The target is a helix-turn-helix protein from *Amycolatopsis thermoflava*; the sequence may be one domain of it.

Target sequence: MTESRRSASPATCAELARRIRNGRKDLGLTAEQLAHRADVTVRYVQAMEAQDIKNPGLQNLLQLAAALQLNSGDFLRDLPPAELG

Starting antibody Fv, VH and VL, each numbered sequentially from its first residue: VH: QVHLVQSGSELKKPGASVKVSCKASGYTLSIYVYKWVRQAPGQGLEWMGWILKDSGETAYAQGFTGRFVFSLDTSVDTAFLEISSLKTEDTGIYYCATLVDDDSPDPRLWDLRKIVWGRGTLVTVSS VL: QSVLTQPPSASGTPGQSVNISCSGSSSSFGRRDIYWYQQLPGTAPKLLIYRNNNRASGVPDRFSGSKSDTSASLAISGLRSEDEADYYCATRDKRLLIYLFGGGTKLTVL

Here is the predicted structure of the unmutated complex.
Amino acid sequence: MTESRRSASPATCAELARRIRNGRKDLGLTAEQLAHRADVTVRYVQAMEAQDIKNPGLQNLLQLAAALQLNSGDFLRDLPPAELG
Amino acid sequence: QVHLVQSGSELKKPGASVKVSCKASGYTLSIYVYKWVRQAPGQGLEWMGWILKDSGETAYAQGFTGRFVFSLDTSVDTAFLEISSLKTEDTGIYYCATLVDDDSPDPRLWDLRKIVWGRGTLVTVSS
Amino acid sequence: QSVLTQPPSASGTPGQSVNISCSGSSSSFGRRDIYWYQQLPGTAPKLLIYRNNNRASGVPDRFSGSKSDTSASLAISGLRSEDEADYYCATRDKRLLIYLFGGGTKLTVL
């Protein structure tokens, strides 16, 4: 038996990737520098920007928003809602 | 796996300089930061600061902003701590440490923090 | 004096549980992320807990962390003689992105 995993929609993954990349570039940061400031791995930042994190945790999103110097509500505003099966 | 090998003990006189090395081996592509920690004899741990591998960006804790310099030689995967104008209160064990990325295929582990420590370098400053 | 205060010592017997506390005097303590390190005699420190309650890779689940607005605690259940060590709490300075250690707690297993 394979346990299913929940995933954010492709539209949500793409929009988070865009917000992270644009926020990082607005601050002039490399992925290494953002990861260090956000207290996450460089792989995690790169994977978020590549849309490879299908169910990002709330804590990591809040840490990314803080490191990007963004209000966490603004960072999450208007993301596509989850599909409820 | 990542391994940090530090240079051997140093005995110095006040006013001299010392350069402690921290050579990484193994899966070194997973390293992104080197951190330095001091432990004076019989005392607790003090974070000294860090240097990022790719950008070379540094930060130093208060009390370490003058005579302490972090540097890198990425061609040999080695971080350095240089202490100039040594004082007797610089006596202690100097550790390097790194945070390594997780290379698991499971995305839930991609934010897992893995830290690797060197064994420490004893620096003794004595007249 | 360090930003984080720990008792200088703690003790327990094999098989029991022990808690090691960490507190700060700042009103901002509740917003700080707390990390825990173990230092066995003659060895380098080892990260046990990051961001309050997350175990580092390879750390047994008998180690756990908890956090309130005014204090943090490292709990060790099923105490073993190899747990005899110094334990440090730490927090990140958000401006410099460095850690600030507590003074350490020497745990004795009787």

Nothing here was tested in the laboratory: the structures and every effect on binding are a model's predictions.

### Candidate 1: VH D103L and VH R108F

This candidate carried two mutations in the third heavy-chain loop, CDR-H3, and was predicted to weaken binding severely. In the starting design, the backbone of VH Asp103 hydrogen-bonded to target Arg43, while VH Arg108 lay against target Arg5, a residue of like charge. With Leu103 and Phe108, the model could not place the binder reliably. Removing the Arg108 charge might have been expected to help, so the contacts do not explain the size of the loss, nor which mutation caused it. The starting design remained the best design so far.

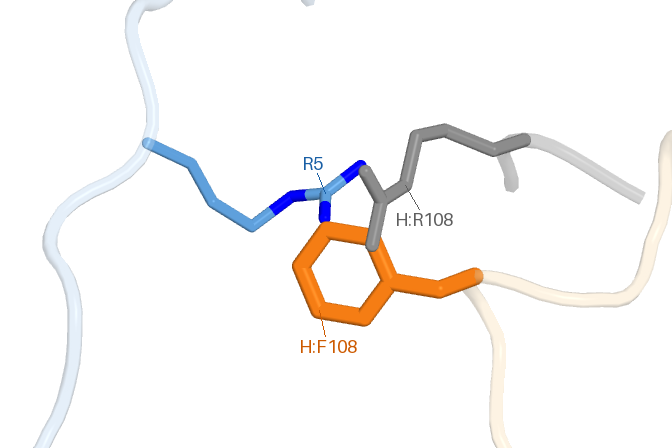
VH R108F, with the variant laid onto the earlier design's pose; old side chain gray, new one orange, and target Arg5 blue. These views use one predicted model apiece and draw its polar contacts as dashes; the description keeps to bonds found in a majority of the models.

### Candidate 2: VH L99K

A single CDR-H3 mutation, L99K, had a positive predicted effect and became the best design so far. Leu99 had made no lasting contact with the target; Lys99 formed a salt bridge with target Asp39. The likely reason is simple charge pairing, a positive side chain meeting a negative one. The gain came despite losses nearby: VH Asp111 gave up its contacts with target Tyr44 and Asn60, and VH Arg108 moved off Arg5. VH Trp110 picked up packing against Tyr44.

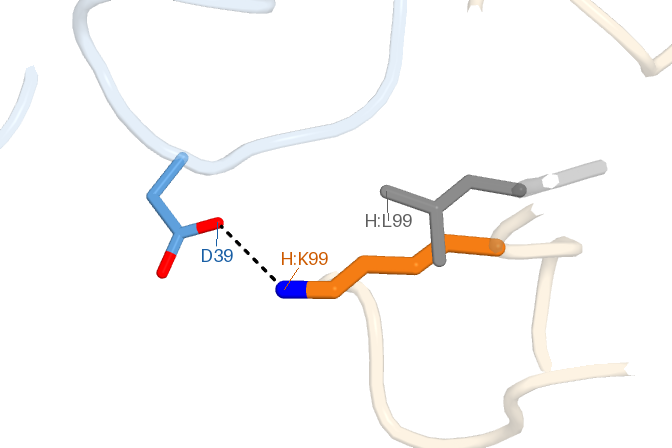
VH L99K beside target Asp39.

### Candidate 3: VH D54T and VH R108E

One mutation fell in CDR-H2 and the other in CDR-H3. Together they scored above the best design so far and replaced it. At position 54, the backbone hydrogen bond to target Glu32 survived, while Thr exchanged a like charge near Glu32 for a side-chain hydrogen bond to it. At position 108, Arg had only grazed target Asn55 and Asn60. Glu108 hydrogen-bonded to Tyr44, Asn60 and the backbone of Gly57, and also packed against Pro56. The new polar contacts of Glu108 probably contributed, but the two mutations were not separated.

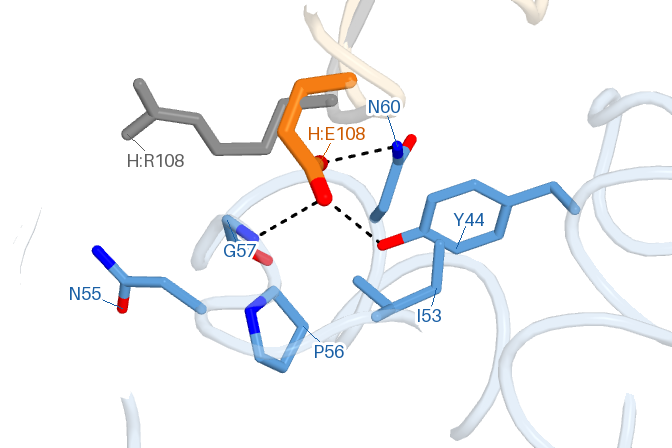
VH R108E, with target Tyr44, Ile53, Asn55, Pro56, Gly57 and Asn60.

### Candidate 4: VH Y32R and VH T54L

This pair, in CDR-H1 and CDR-H2, scored far below the best design so far and was dropped. VH Tyr32 had rested against target Glu32, His36, Thr41 and Val42, and its side chain had hydrogen-bonded to the backbone of Val40. Thr54 had bonded to Glu32 through both backbone and side chain. Neither replacement could be placed with confidence. Arg lacks the aromatic ring that Tyr32 offered to this mixed surface, which may explain part of the loss; Leu54 may have added to it by removing a polar side chain.

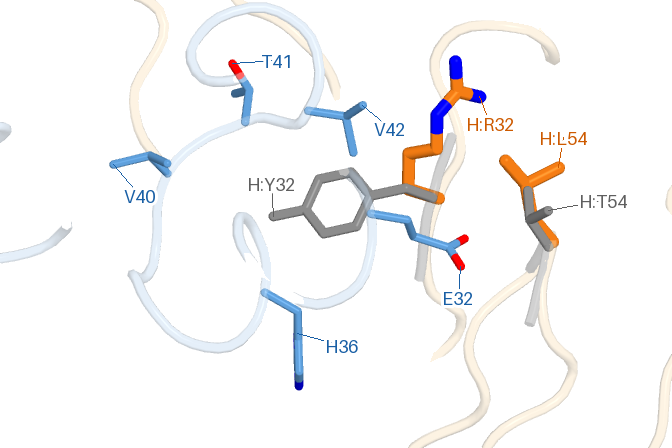
VH Y32R and T54L, with target Glu32, His36, Val40, Thr41 and Val42.

### Candidate 5: VH T54D and VH L112G

With Asp back at position 54 and Gly at position 112 in CDR-H3, the candidate scored level with the best design so far, which was kept. Asp54 retained the backbone hydrogen bond to target Glu32 but again set two negative charges close together. Leu112 had only brushed Asp39, and Gly112 only brushed Thr41. Elsewhere, VH Trp110 gained a backbone hydrogen bond to Thr41 and packing on Ala47, while VH Pro107 and Glu108 lost their packing on Tyr44. These gains and losses may roughly have cancelled.

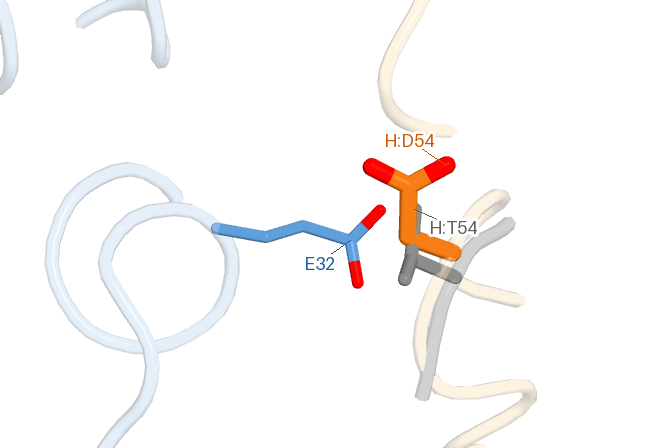
VH T54D, tested here with L112G, beside target Glu32.

### Candidate 6: VH L52V

This lone CDR-H2 mutation was predicted to weaken binding severely, and the best design so far stood. Leu52 had packed against target Glu32, Gln33 and His36. Val is also nonpolar, but it is smaller, and the model found no dependable placement for it. The inference is that this spot needs the reach of Leu as well as its greasy character.

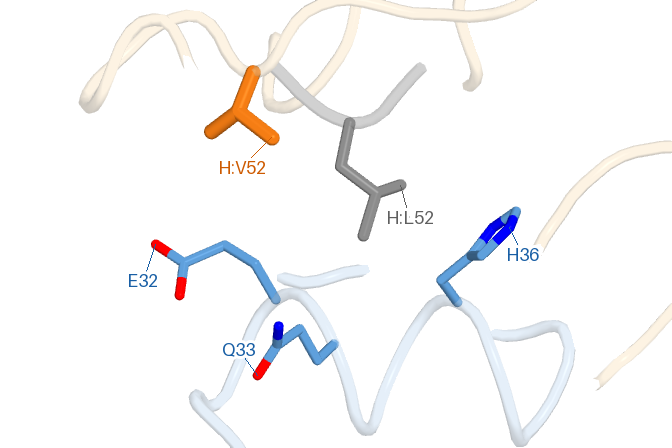
VH L52V, with target Glu32, Gln33 and His36.

### Candidate 7: VH T54D and VL R95I

Here T54D was paired with a mutation in the light chain's CDR-L3. The predicted effect was positive, and the pair became the best design so far. Asp54 kept its backbone hydrogen bond to target Glu32, with the like charges close again. VL residue 95 had no lasting target contact as either Arg or Ile. VH Lys99 added a side-chain hydrogen bond to the backbone of Asp39, while VH Glu108 left Tyr44 and engaged Asn55, including its backbone. The contacts do not show clearly why the pair gained, and neither mutation can be given the credit alone.

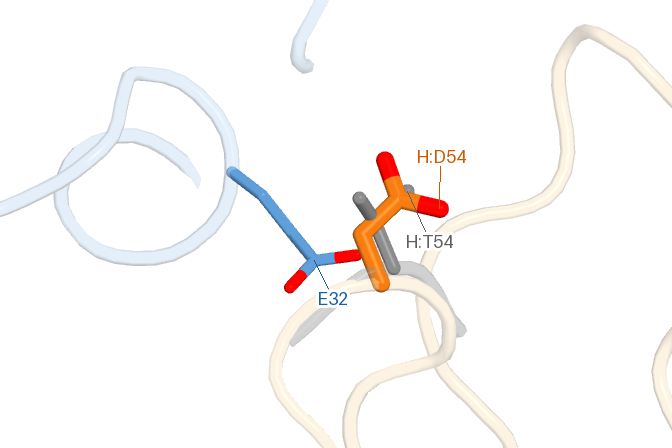
VH T54D, tested here with VL R95I, beside target Glu32.

### Candidate 8: VH D106S and VL L97T

These mutations, in CDR-H3 and CDR-L3, together scored far below the best design so far, which was retained. VH Asp106 had come only marginally near target Arg5, and Ser106 had no lasting contact. VL Leu97 had packed on His36 and Arg37; Thr97 kept the packing on Arg37 and hydrogen-bonded to His36. That new bond did not rescue the candidate. Loss of Leu's larger nonpolar surface is a plausible cause, though D106S may also have contributed.

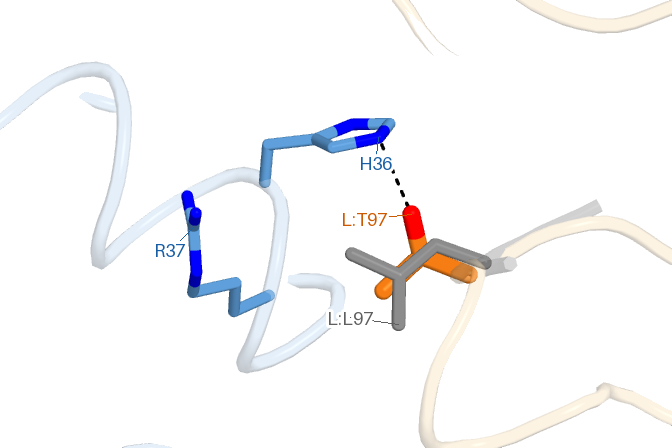
VL L97T, with target His36 and Arg37.

### Candidate 9: VH R113Y

This single mutation near the end of CDR-H3 was predicted to strengthen binding and gave a new best design so far. Arg113 had made only slight contact with target Asp39, Asn60 and Gln63. Tyr113 hydrogen-bonded to Gln63, and VL Tyr35 gained a hydrogen bond to Asp39. An uncharged side chain that can still hydrogen-bond appears to suit the polar Gln63 better than Arg did.

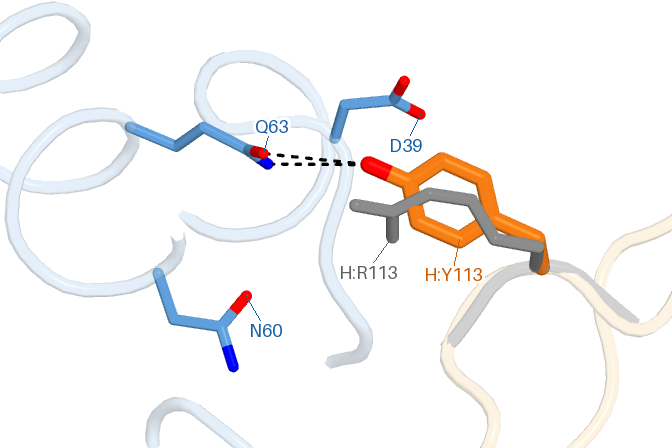
VH R113Y, with target Asp39, Asn60 and Gln63.

### Candidate 10: VH V33L and VL L97R

One mutation lay in CDR-H1, the other in CDR-L3. The predicted effect was strongly negative, and the best design so far was unchanged. VH Val33 had barely met target His36, whereas VL Leu97 packed on His36 and Arg37. The model gave neither new residue a reliable position. Arg97 would bring a positive charge towards Arg37 in place of a nonpolar side chain, a likely handicap, but V33L was not tested separately.

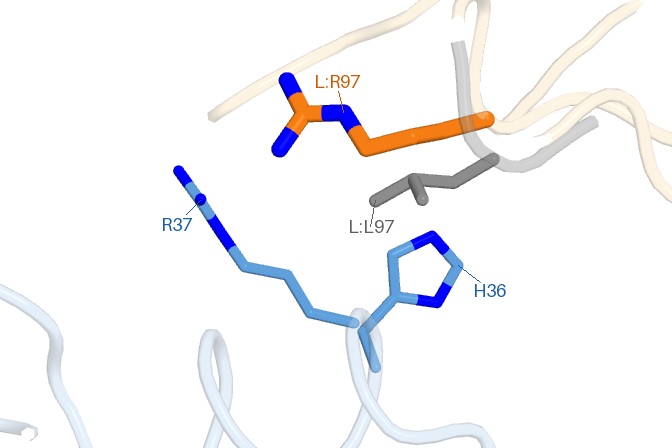
VL L97R, with target His36 and Arg37.

### Candidate 11: VH W50F and VH D101S

This pair in CDR-H2 and CDR-H3 scored far below the best design so far and was not carried forward. Trp50 had both packed on and hydrogen-bonded to target His36; Phe50 kept only the packing. Asp101 had packed on Arg43, and Ser101 touched both Thr41 and Arg43. VH Trp110 also lost its packing on Tyr44. The missing hydrogen bond of Trp50 offers one explanation, but the share due to D101S is unknown.

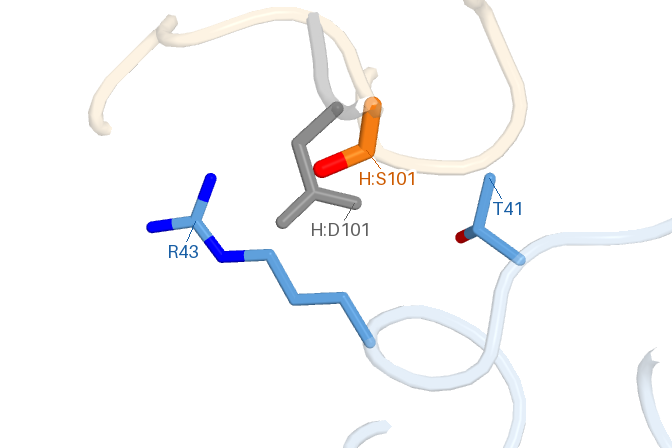
VH D101S, with target Thr41 and Arg43.

### Candidate 12: VH S55K and VH D101H

Another CDR-H2 and CDR-H3 pair, this candidate was predicted to weaken binding greatly, leaving the best design so far in place. Ser55 had hydrogen-bonded to target Glu32 through backbone and side chain. Lys55 lost both bonds and packed on Thr30 instead, while VH Leu52 and Lys53 also lost contacts with Glu32. His101 still packed on Arg43 and added Thr41. The long Lys side chain may have disturbed a place suited to small Ser, although D101H could share the blame.

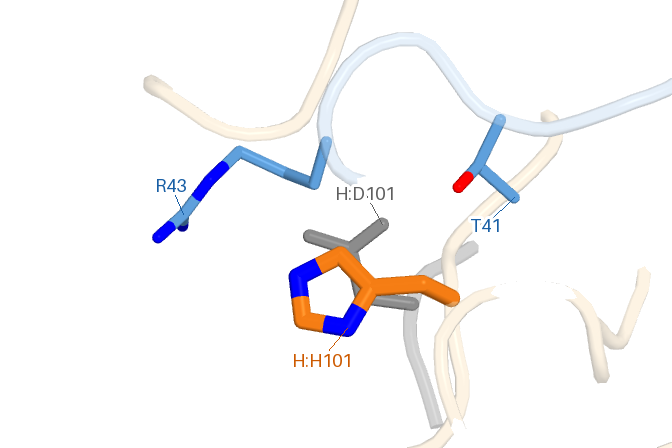
VH D101H, with target Thr41 and Arg43.

### Candidate 13: VH K53R and VH E108D

These two mutations, each preserving charge, left the predicted score about the same, so the best design so far was kept. Arg53 maintained the backbone hydrogen bond to target Glu32 that Lys53 had made. Asp108 hydrogen-bonded to the backbone of Lys54 and Asn55, where Glu108 had used the backbone of Asn55 alone. Retaining an acid at position 108 probably preserved much of its role.

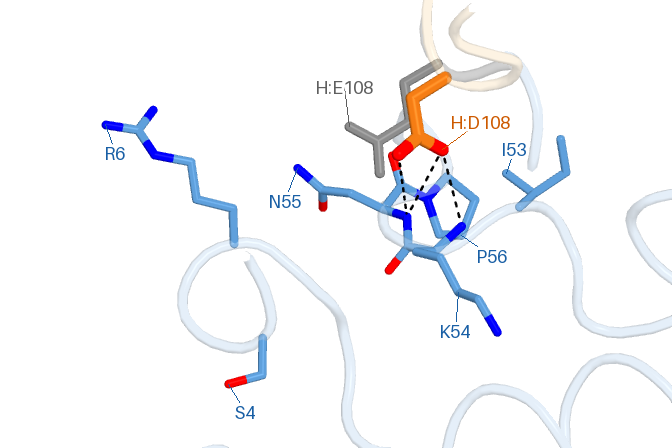
VH E108D, with target Ser4, Arg6, Ile53, Lys54, Asn55 and Pro56.

### Candidate 14: VH S55K and VH D101E

S55K appeared again, now with an acid retained at position 101. The candidate scored far below the best design so far and was set aside. Lys55 once more lost both hydrogen bonds to target Glu32, its side chain bonding instead to the backbone of Gly28. Glu101 packed on Thr41 and Arg43 and hydrogen-bonded to the backbone of Arg43. Since those contacts looked favorable, the lost Ser55 bonds are the likelier cause, but the longer Glu cannot be cleared.

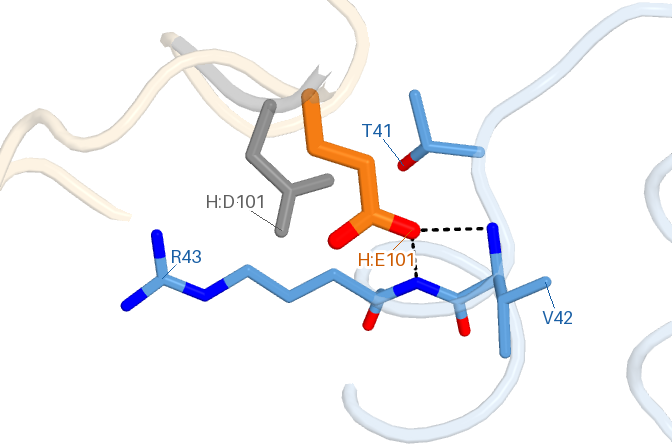
VH D101E, with target Thr41, Val42 and Arg43.

### Candidate 15: VH D101G

Tested alone, D101G had a negative predicted effect, and the best design so far was again retained. Asp101 had packed on target Arg43; Gly101 made only faint contact with Thr41, and VH Glu108 lost its packing on Asn55. Gly has no side chain with which to replace the Asp contact, the probable reason for the loss.

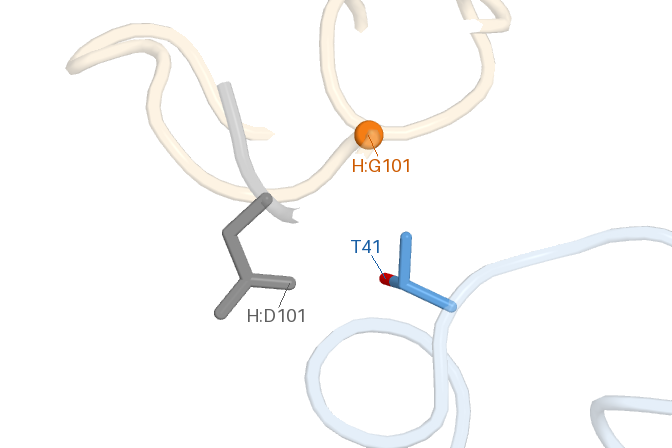
VH D101G, with the old binder laid onto the new pose and target Thr41 shown.

### What this target wants from a binder

The overall best design was the one that gained VH R113Y. It differed from the start by VH L99K, R108E and R113Y and VL R95I, with VH Asp54 as in the original, and was predicted to bind far better than the starting design.

Final design, VH and VL: VH: QVHLVQSGSELKKPGASVKVSCKASGYTLSIYVYKWVRQAPGQGLEWMGWILKDSGETAYAQGFTGRFVFSLDTSVDTAFLEISSLKTEDTGIYYCATKVDDDSPDPELWDLYKIVWGRGTLVTVSS VL: QSVLTQPPSASGTPGQSVNISCSGSSSSFGRRDIYWYQQLPGTAPKLLIYRNNNRASGVPDRFSGSKSDTSASLAISGLRSEDEADYYCATRDKILLIYLFGGGTKLTVL

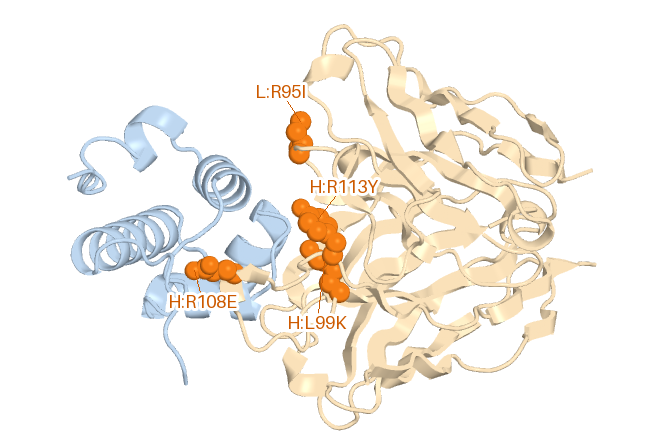
The whole final complex, with the target pale blue, the binder pale orange and the side chains changed from the start as orange spheres.

The predictions favor a positive side chain at VH 99, facing target Asp39, and a Tyr at VH 113, near Gln63; each gained as a single mutation. At VH 108, an acid is favored near the loop around Asn55: Glu arrived in a successful pair, and Asp was about as good alongside K53R.

Around target Glu32 and His36, they favor keeping VH Leu52, since even Val was costly. VH Tyr32, Trp50 and Ser55 also look worth keeping, though each was changed only in pairs. VH 54 tolerated Asp or Thr, both of which kept the backbone bond to Glu32. VL Leu97 is best left nonpolar beside His36 and Arg37, again with the doubt of paired tests.

At VH 101, near target Arg43, Asp is favored: Gly alone was worse, and Ser, His and Glu all appeared in failed pairs. The main things to avoid are shortening Leu52, stripping the side chain from Asp101 and, more tentatively, putting Lys at VH 55 or a polar or charged residue at VL 97. The benefit seen with VL R95I remains unexplained.